# Fitting a minibinder to an Escherichia coli DUF4760 protein

This site on the DUF4760 domain-containing protein from Escherichia coli poses a problem of mixed chemistry. Its largely helical surface sets aromatic and aliphatic side chains among hydroxyls and charges, so a binder has to cover nonpolar surface without leaving polar groups cut off from both water and a partner.

Target sequence: MQYIESLHTLKQVHRSGKSFRSYVFPCDGCIITDEEMAERRKFQYILNFYERVAVSIREGIYDEKMIKRTSYTTVVETYDIAEPLIKAIRESINSDTTYQEFEWLVRRWKANPLRKNESEFK

Starting minibinder, 64 residues: VSEKDFKEFVKHLKKVGKKHGVSDKEVDDMKKQAKKMAGGDDLELMAPVFLHLVHEKIMEKAAQ

In silico complex, binder last:
């Protein structure tokens, strides 16, 4: 339930063109509203989930190939959408490492993308 | 995501689940729940929803 709602919120904000950075560093003269704080919590719910999944893959709990084959697009797309937020959060707390496992997984998958399955077409 | 890939994914999550006290029935129930939440047979959406449900169940069992 919360995963689906959070994913929809992330995608809606992305489509709207609103800056994800603005959830951490609002524009001059702006205040982060209660609604924006709730939206940020949803973004971080997904980021925290994928961080934990990335750790589980590194530890060998999940078979990386099985996760990659079923979730490659969603994982990579979510990271790419949320990257400005991740960078802003790191900046705000002076951390190089926040969400580093999620980043590690995405970089690893981008360096060895999901191979195109052969299909018959003519 | 092919149906073959999803089938192997279900088998994998059952294997992981058993190591963490999650039964095959519980995994099958979560698969049905993921299909409902995804609104049908969209495997691209269903797969990460299913993973989320299984992962949360594993964490829940660990806290008991």
């Amino acid at each position: 339930m919360q995963y689906i709602e959070s994913l929809h919120t992330l995608k809606q904000v992305h489509r709207s063109g609103k800056s994800f950075r603005s959830y951490v560093f609002p524009c001059d003269g702006c205040i982060i509203t209660d609604e924006e704080m709730a939206e940020r919590r949803k973004f971080q719910y997904i980021l925290n989930f994928y961080e934990r999944v990335a750790v589980s893959i590194r530890e060998g709990i999940y078979d990386e190939k099985m996760i990659k084959r079923t979730s490659y697009t969603t994982v990579v797309e979510t990271y790419d959408i949320a990257e400005p937020l991740i960078k802003a959060i790191r900046e705000s707390i002076n951390s190089d490492t926040t969400y580093q496992e999620f980043e590690w997984l995405v970089r690893r998958w981008k360096a060895n993308p999901l191979r195109k399955n052969e299909s018959e077409f003519k | 995501v092919s149906e073959k890939d999803f089938k192997e994914f279900v088998k994998h999550l059952k294997k992981v689940g058993k190591k963490h006290g999650v039964s095959d029935k519980e995994v099958d129930d979560m698969k049905k729940q993921a299909k409902k939440m995804a609104g049908g047979d969209d495997l691209e959406l269903m797969a990460p929803v299913f993973l989320h449900l299984v992962h949360e169940k594993i964490m829940e069992k660990a806290a008991q």

Nothing here has been assayed; the structures and the effects on binding are all computed predictions.

The binder meets the target mainly through helices 1 and 3. Each design is made from, and compared with, the best one so far, which I call the reference. Mutations carry forward only when their design becomes the reference.

## The nonpolar centre and the surroundings of target Tyr62

We begin with tyrosine in place of Leu51, a helix 3 residue that sits among target Phe49, Val53, Tyr62 and Ile67. The substitution is predicted to reduce affinity sharply. No reliable bound arrangement emerges, so there are no new contacts to inspect, but I suspect the hydroxyl is costly to bury in such nonpolar surroundings.

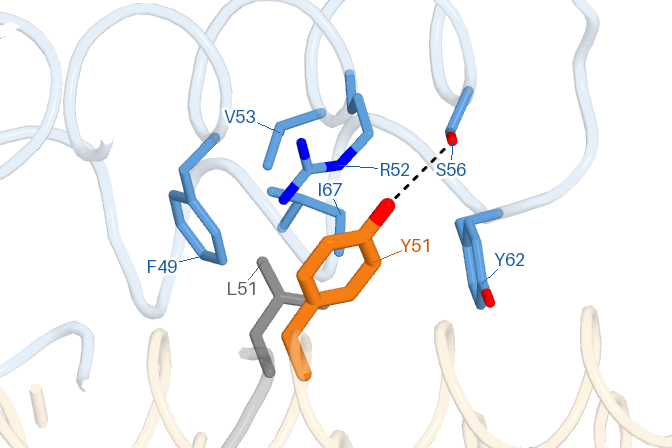
Tyrosine in place of Leu51 near target Phe49, Val53, Tyr62 and Ile67, with the old side chain gray, the new one orange and target residues blue. Only one of the repeated predictions is pictured each time, with dashes for its possible hydrogen bonds; the discussion ignores those that don't recur across predictions.

On helix 1, take histidine in place of Phe9, isoleucine in place of Leu13 and tryptophan in place of Val16. Phe9 lies against target Met66, Ile67 and Thr70, and the other two meet target Tyr62. This sequence is expected to bind much more loosely. Its position on the target is uncertain; reshaping this much of a nonpolar face may spoil the fit, though no single mutation can be blamed.

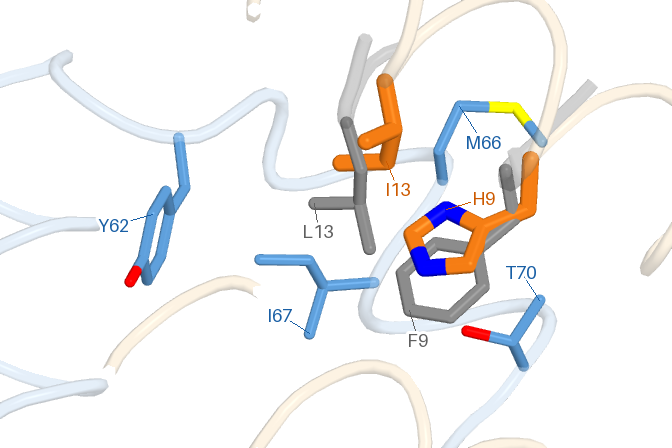
Histidine in place of Phe9 and isoleucine in place of Leu13, with target Tyr62, Met66, Ile67 and Thr70.

The next design has isoleucine in place of Glu8, methionine in place of Leu45 and valine in place of His55. Glu8 grazes target Met66, Leu45 rests on target Ile4, and His55 touches target Phe49 and hydrogen-bonds to target Tyr62. The prediction: a worse binder. Ile8 settles against Met66, but Met45 finds no lasting partner, and Val55 keeps its aromatic neighbours without the hydrogen bond. Binder Leu51 also leaves target Phe49 and Val53, and together these losses probably outweigh the gains.

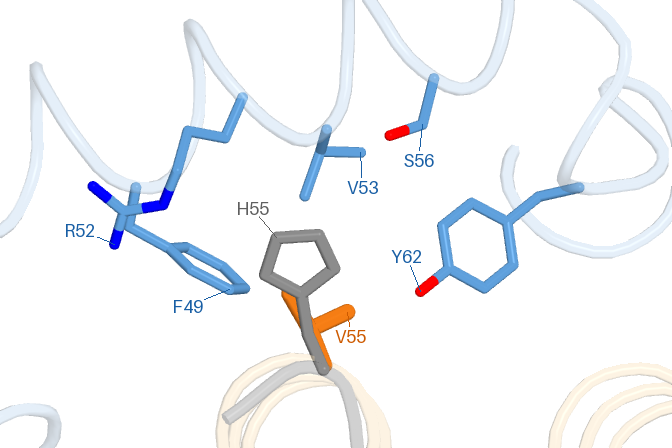
Valine in place of His55, with target Phe49, Arg52 and Tyr62.

Now consider asparagine in place of Phe9, phenylalanine in place of Leu13 and arginine in place of Glu44. The first two old residues cover target Tyr62, Met66, Ile67 and Thr70 between them, while the Glu44 backbone hydrogen-bonds to target Thr74. In this model, the combination appears to leave the binder worse at binding. Asn9 hydrogen-bonds to Thr70 and Phe13 reaches Tyr62 and Ile67, but Arg44 only brushes Thr74. Binder Leu51 loses target Val53 and Tyr62, which suggests a less well seated centre.

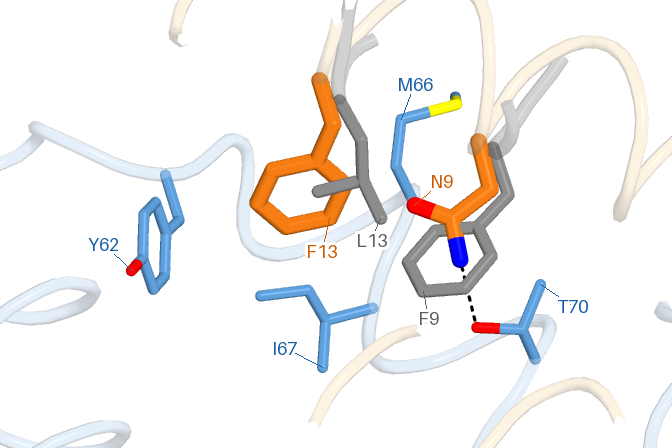
Asparagine in place of Phe9 and phenylalanine in place of Leu13, with target Tyr62, Met66, Ile67 and Thr70.

Another design puts alanine in place of both Leu13 and Val16, the neighbours of target Tyr62, and phenylalanine in place of His52, which touches target Tyr3, Tyr45 and Phe49 and hydrogen-bonds to Tyr45. For predicted binding, the set is strongly detrimental. Neither alanine holds Tyr62, and binder Leu51 loses most of its contacts. Phe52 keeps its aromatic neighbours and adds target Met1, but cannot make the hydrogen bond. Lost packing and the lost bond could both contribute.

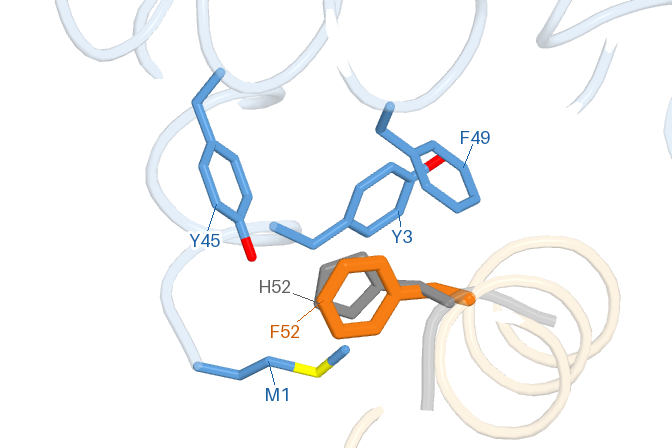
Phenylalanine in place of His52, with target Met1, Tyr3, Tyr45 and Phe49.

Arginine in place of Leu51 returns us to the contact with target Phe49, Val53, Tyr62 and Ile67. The substitution reduces computed affinity. Arg51 still meets Tyr62 and Ile67 but gives up Phe49 and Val53. Its aliphatic stem may partly imitate leucine, while its charged tip probably suits this patch poorly.

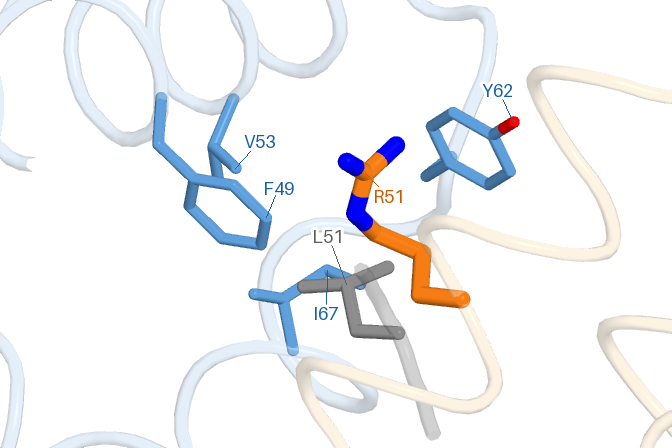
Arginine in place of Leu51, with target Phe49, Val53, Tyr62 and Ile67.

Methionine in place of Val16 lengthens a side chain that leans on target Tyr62. The resulting sequence is predicted to bind far more loosely. Met16 still touches Tyr62, so the contacts do not explain the drop.

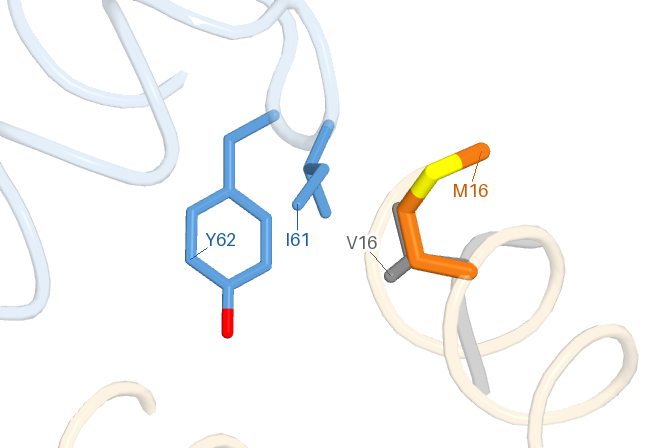
Methionine in place of Val16, with target Ile61 and Tyr62.

## Helix 3 opposite target Arg52 and Tyr45

Aspartate in place of His55 alters the residue that lies against target Phe49 and hydrogen-bonds to target Tyr62. The computed result: a better binder, which becomes the reference. Asp55 keeps the Phe49 contact and the hydrogen bond, and takes over from binder Glu56 a salt bridge to target Arg52. Glu56 now hydrogen-bonds to target Tyr45, and binder Met59 rests against Arg52. The likely advantage is that a short carboxylate can satisfy the arginine and Tyr62 together.

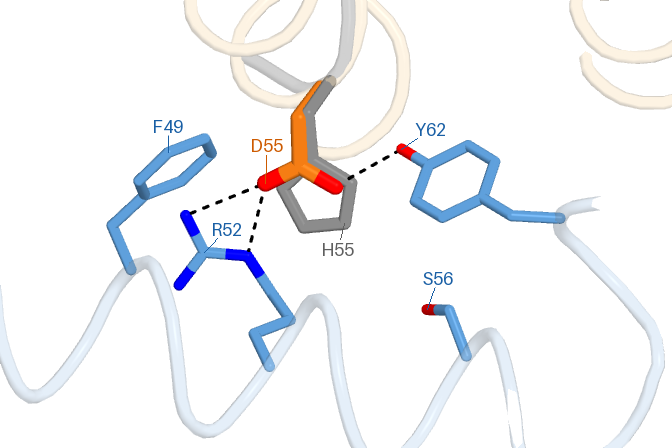
Aspartate in place of His55, with target Phe49, Arg52, Ser56 and Tyr62.

Tyrosine in place of Asp55 follows, at the position that now links target Arg52 and Tyr62. In this model, it appears to leave the binder much worse at binding. The ring contacts target Phe49 and Arg52 but makes neither the salt bridge nor the hydrogen bond, and binder Glu56 loses its bond to target Tyr45. Packing alone seems a poor substitute for these polar links.

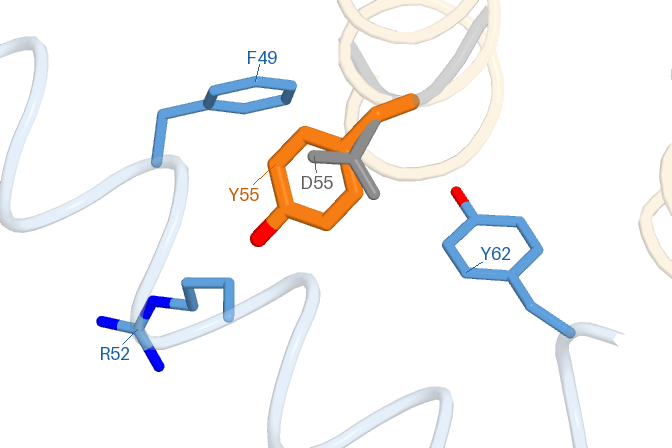
Tyrosine in place of Asp55, with target Phe49, Arg52 and Tyr62.

Next come glutamine in place of Val1, isoleucine in place of Met37 and tyrosine in place of His52. Val1 touches target Thr70, Met37 on helix 2 touches target Ile4, and His52 sits among target Tyr3, Tyr45 and Phe49. For modelled binding, the combination is detrimental. Ile37 and Tyr52 keep the old contacts, including the hydrogen bond to Tyr45, and both add target Met1. Gln1 lets go, however, and binder Asp5 and Phe9 lose target Arg69 and Ile67 respectively. A shifted amino terminus may be responsible, though this design cannot separate the mutations.

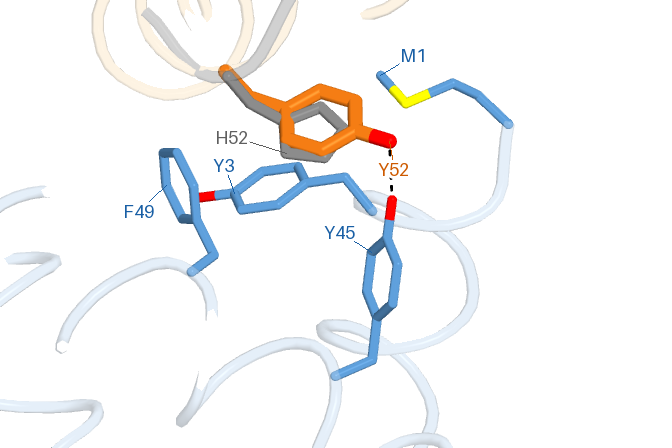
Tyrosine in place of His52, with target Met1, Tyr3, Tyr45 and Phe49.

Tyrosine in place of Glu56 changes a hydrogen-bond partner of target Tyr45. The substitution is roughly neutral for predicted affinity, and the reference stands. Tyr56 only skims Tyr45, and the salt bridge from binder Asp5 to target Arg69 also goes, so neither link appears essential.

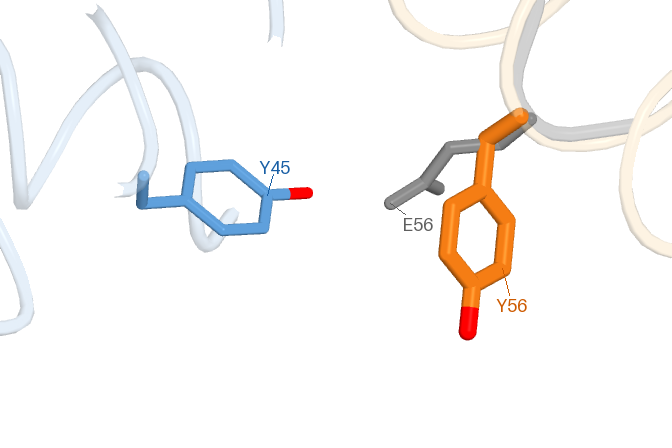
Tyrosine in place of Glu56, with target Tyr45.

## The edge along target Arg69, Thr70 and Thr74

This design has isoleucine in place of Val1, threonine in place of His12 and lysine in place of Pro48. Val1 meets target Thr70, and Pro48 meets target Tyr3 and Thr74. His12 lies against target Tyr62, Asp63 and Met66 and hydrogen-bonds to the Asp63 backbone. The sequence is computed to bind much more loosely. Ile1 keeps Thr70, but Thr12 scarcely reaches Asp63. Lys48 trades the proline's packing for contact with target Ser71 and a hydrogen bond to Thr74. Losing the histidine's interactions or the proline's compact fit could each be costly.

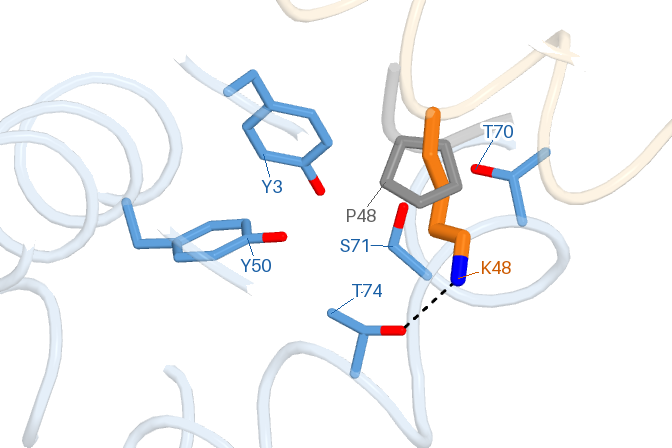
Lysine in place of Pro48, with target Tyr3, Ser71 and Thr74.

Isoleucine in place of Val1 appears again, now with lysine in place of Asp5 and tyrosine in place of Glu8. In the reference, these positions meet target Thr70, Arg69 and Met66 respectively, Asp5 through a salt bridge. The prediction: a far worse binder. Ile1 and Tyr8 keep their partners, while Lys5 leaves Arg69 for a glancing contact with target Glu120, and binder Phe9 loses target Ile67. Repulsion between the lysine and Arg69 is plausible, but the other mutations may share the blame.

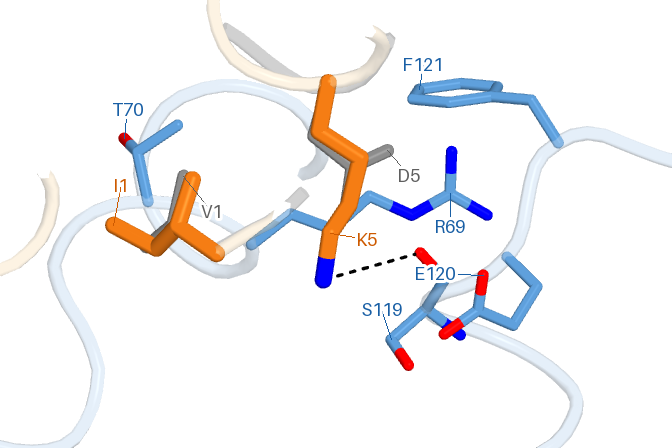
Lysine in place of Asp5 and isoleucine in place of Val1, with target Arg69, Thr70 and Glu120.

## The central patch and its flanks

Valine in place of Leu51 shortens the side chain that spans target Phe49, Val53, Tyr62 and Ile67. In this model, the binder appears much worse at binding. Val51 retains only Phe49 and Tyr62, which suggests that this position needs reach as well as nonpolar character.

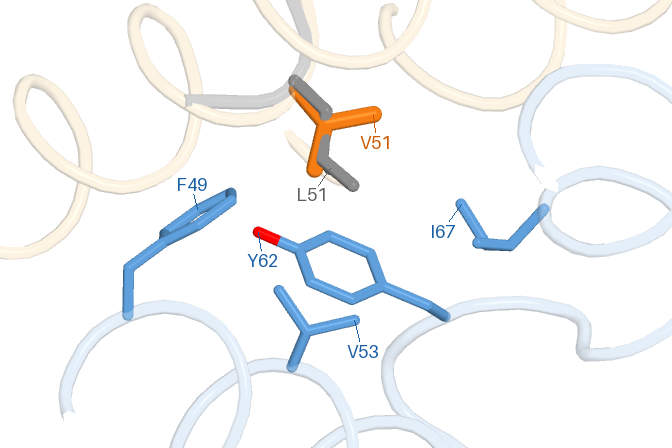
Valine in place of Leu51, with target Phe49, Val53, Tyr62 and Ile67.

Glutamate in place of Val1 puts an acid where the binder's amino terminus touches target Thr70. For binding, the mutation is predicted to be detrimental. Glu1 has no stable partner, and binder Asp5 and Phe9 lose target Arg69 and Ile67, while binder Ser2, Phe6 and Leu43 pick up target Phe121. The design containing Gln1 rearranges in the same way, so a polar side chain here may unseat this end.

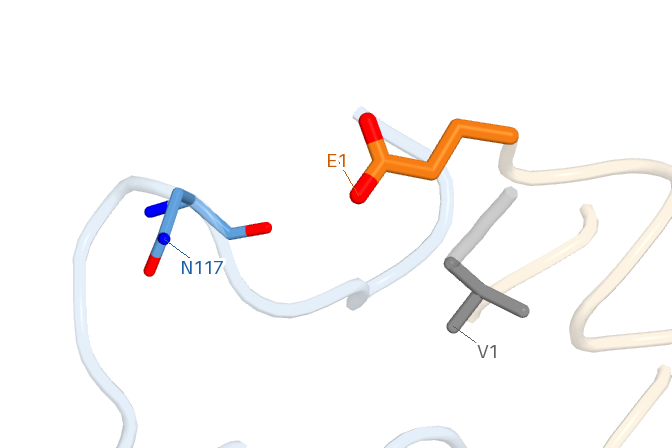
Glutamate in place of Val1, with the old binder laid onto the new pose and target Asn117 drawn.

Alanine in place of Leu51 leaves a methyl group where leucine meets target Phe49, Val53, Tyr62 and Ile67. The substitution greatly reduces modelled affinity. Ala51 makes only faint contact with Phe49, presumably leaving the centre of the interface unfilled.

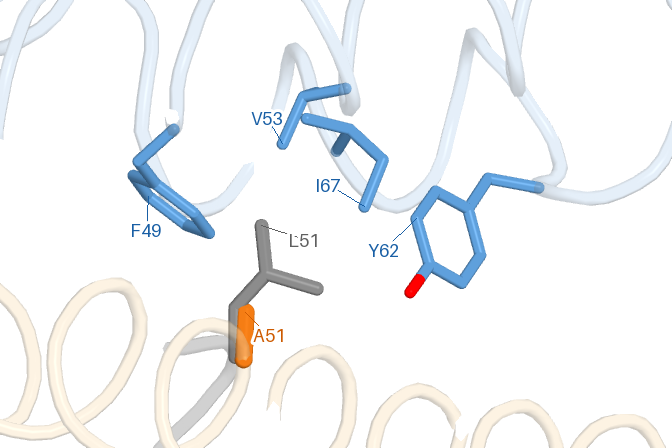
Alanine in place of Leu51, with target Phe49, Val53, Tyr62 and Ile67.

Leucine in place of His12 changes the residue that touches target Tyr62, Asp63 and Met66 and bonds to the Asp63 backbone. This sequence is expected to bind far more loosely. Leu12 stays against Asp63 and Met66 without the hydrogen bond, and both it and binder Leu13 lose Tyr62. The histidine's bond probably helps hold helix 1 in position against this target loop.

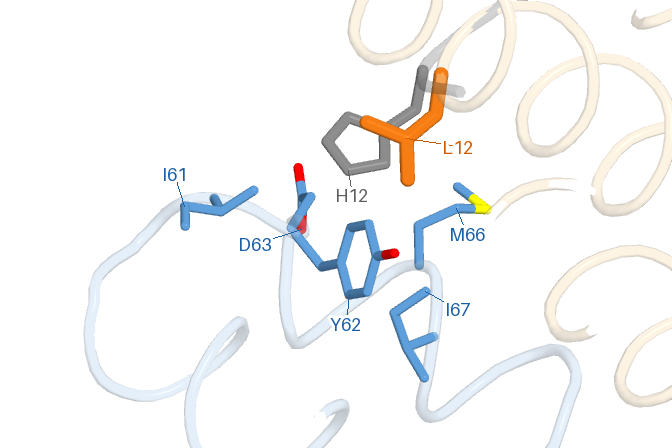
Leucine in place of His12, with target Tyr62, Asp63 and Met66.

Now take glutamate in place of Met37, phenylalanine in place of Leu51 and arginine in place of Ala62. Met37 rests on target Ile4, Leu51 covers the central patch, and Ala62 has no lasting contact. The computed result: a better binder, and the new reference. Phe51 keeps target Phe49, Val53, Tyr62 and Ile67, Glu37 hydrogen-bonds to the backbone of target Met1, and Arg62 lightly brushes target Glu59 and Ile61. A few interactions lapse, including the salt bridge from binder Asp5 to target Arg69. A ring without a hydroxyl may fill the patch well, and the new hydrogen bond may help, but no mutation can be credited alone.

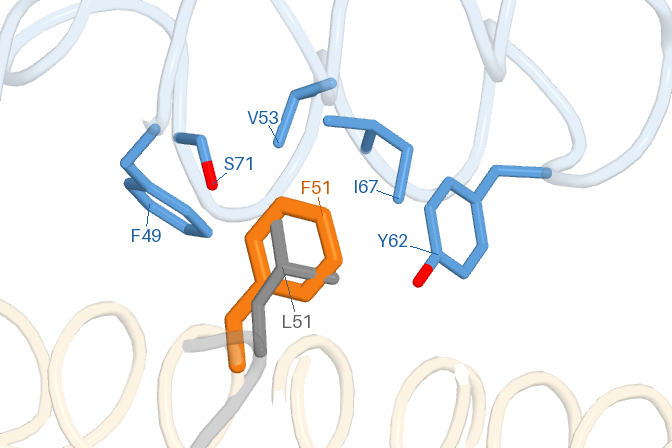
Phenylalanine in place of Leu51, with target Phe49, Val53, Tyr62 and Ile67.

## The interface as a whole

That design is the best overall. It carries Glu37, Phe51, Asp55 and Arg62, has a confidently modelled interface, and is predicted to bind far better than the starting design.

Final sequence: VSEKDFKEFVKHLKKVGKKHGVSDKEVDDMKKQAKKEAGGDDLELMAPVFFHLVDEKIMEKRAQ

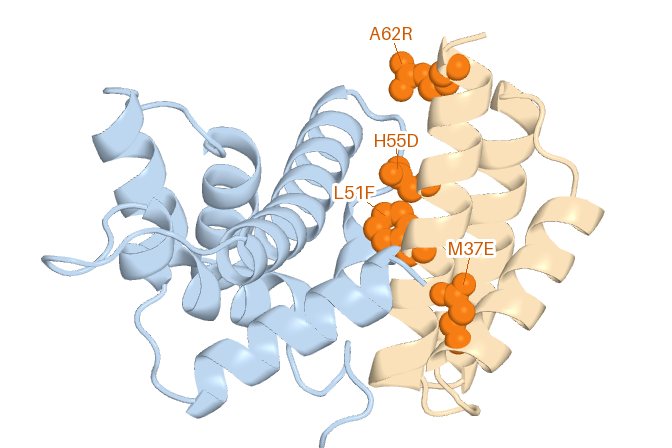
The final complex, with the target pale blue, the binder pale orange and the side chains that differ from the start shown as orange spheres.

The predictions favor a sizeable nonpolar side chain at binder position 51, reaching target Phe49, Val53, Tyr62 and Ile67. Leucine serves, as does phenylalanine alongside its companion mutations, whereas alanine, valine, arginine and tyrosine are all disfavored. At binder position 55 they favor aspartate, linking target Arg52 and Tyr62, and this is the only predicted gain traced to a single mutation.

On helix 1, they favor His12 for its bond to the target backbone, and valine over methionine at position 16. Keeping binder Phe9, Leu13, Pro48 and His52 also looks prudent, though that evidence comes from combined mutations, as does the case for Glu37 and Arg62. Binder position 56 tolerates tyrosine, while position 1 prefers valine to glutamate. Above all, the predictions argue against shrinking the central side chain or making it polar, and against trading the hydrogen bonds at binder positions 12 and 55 for packing alone.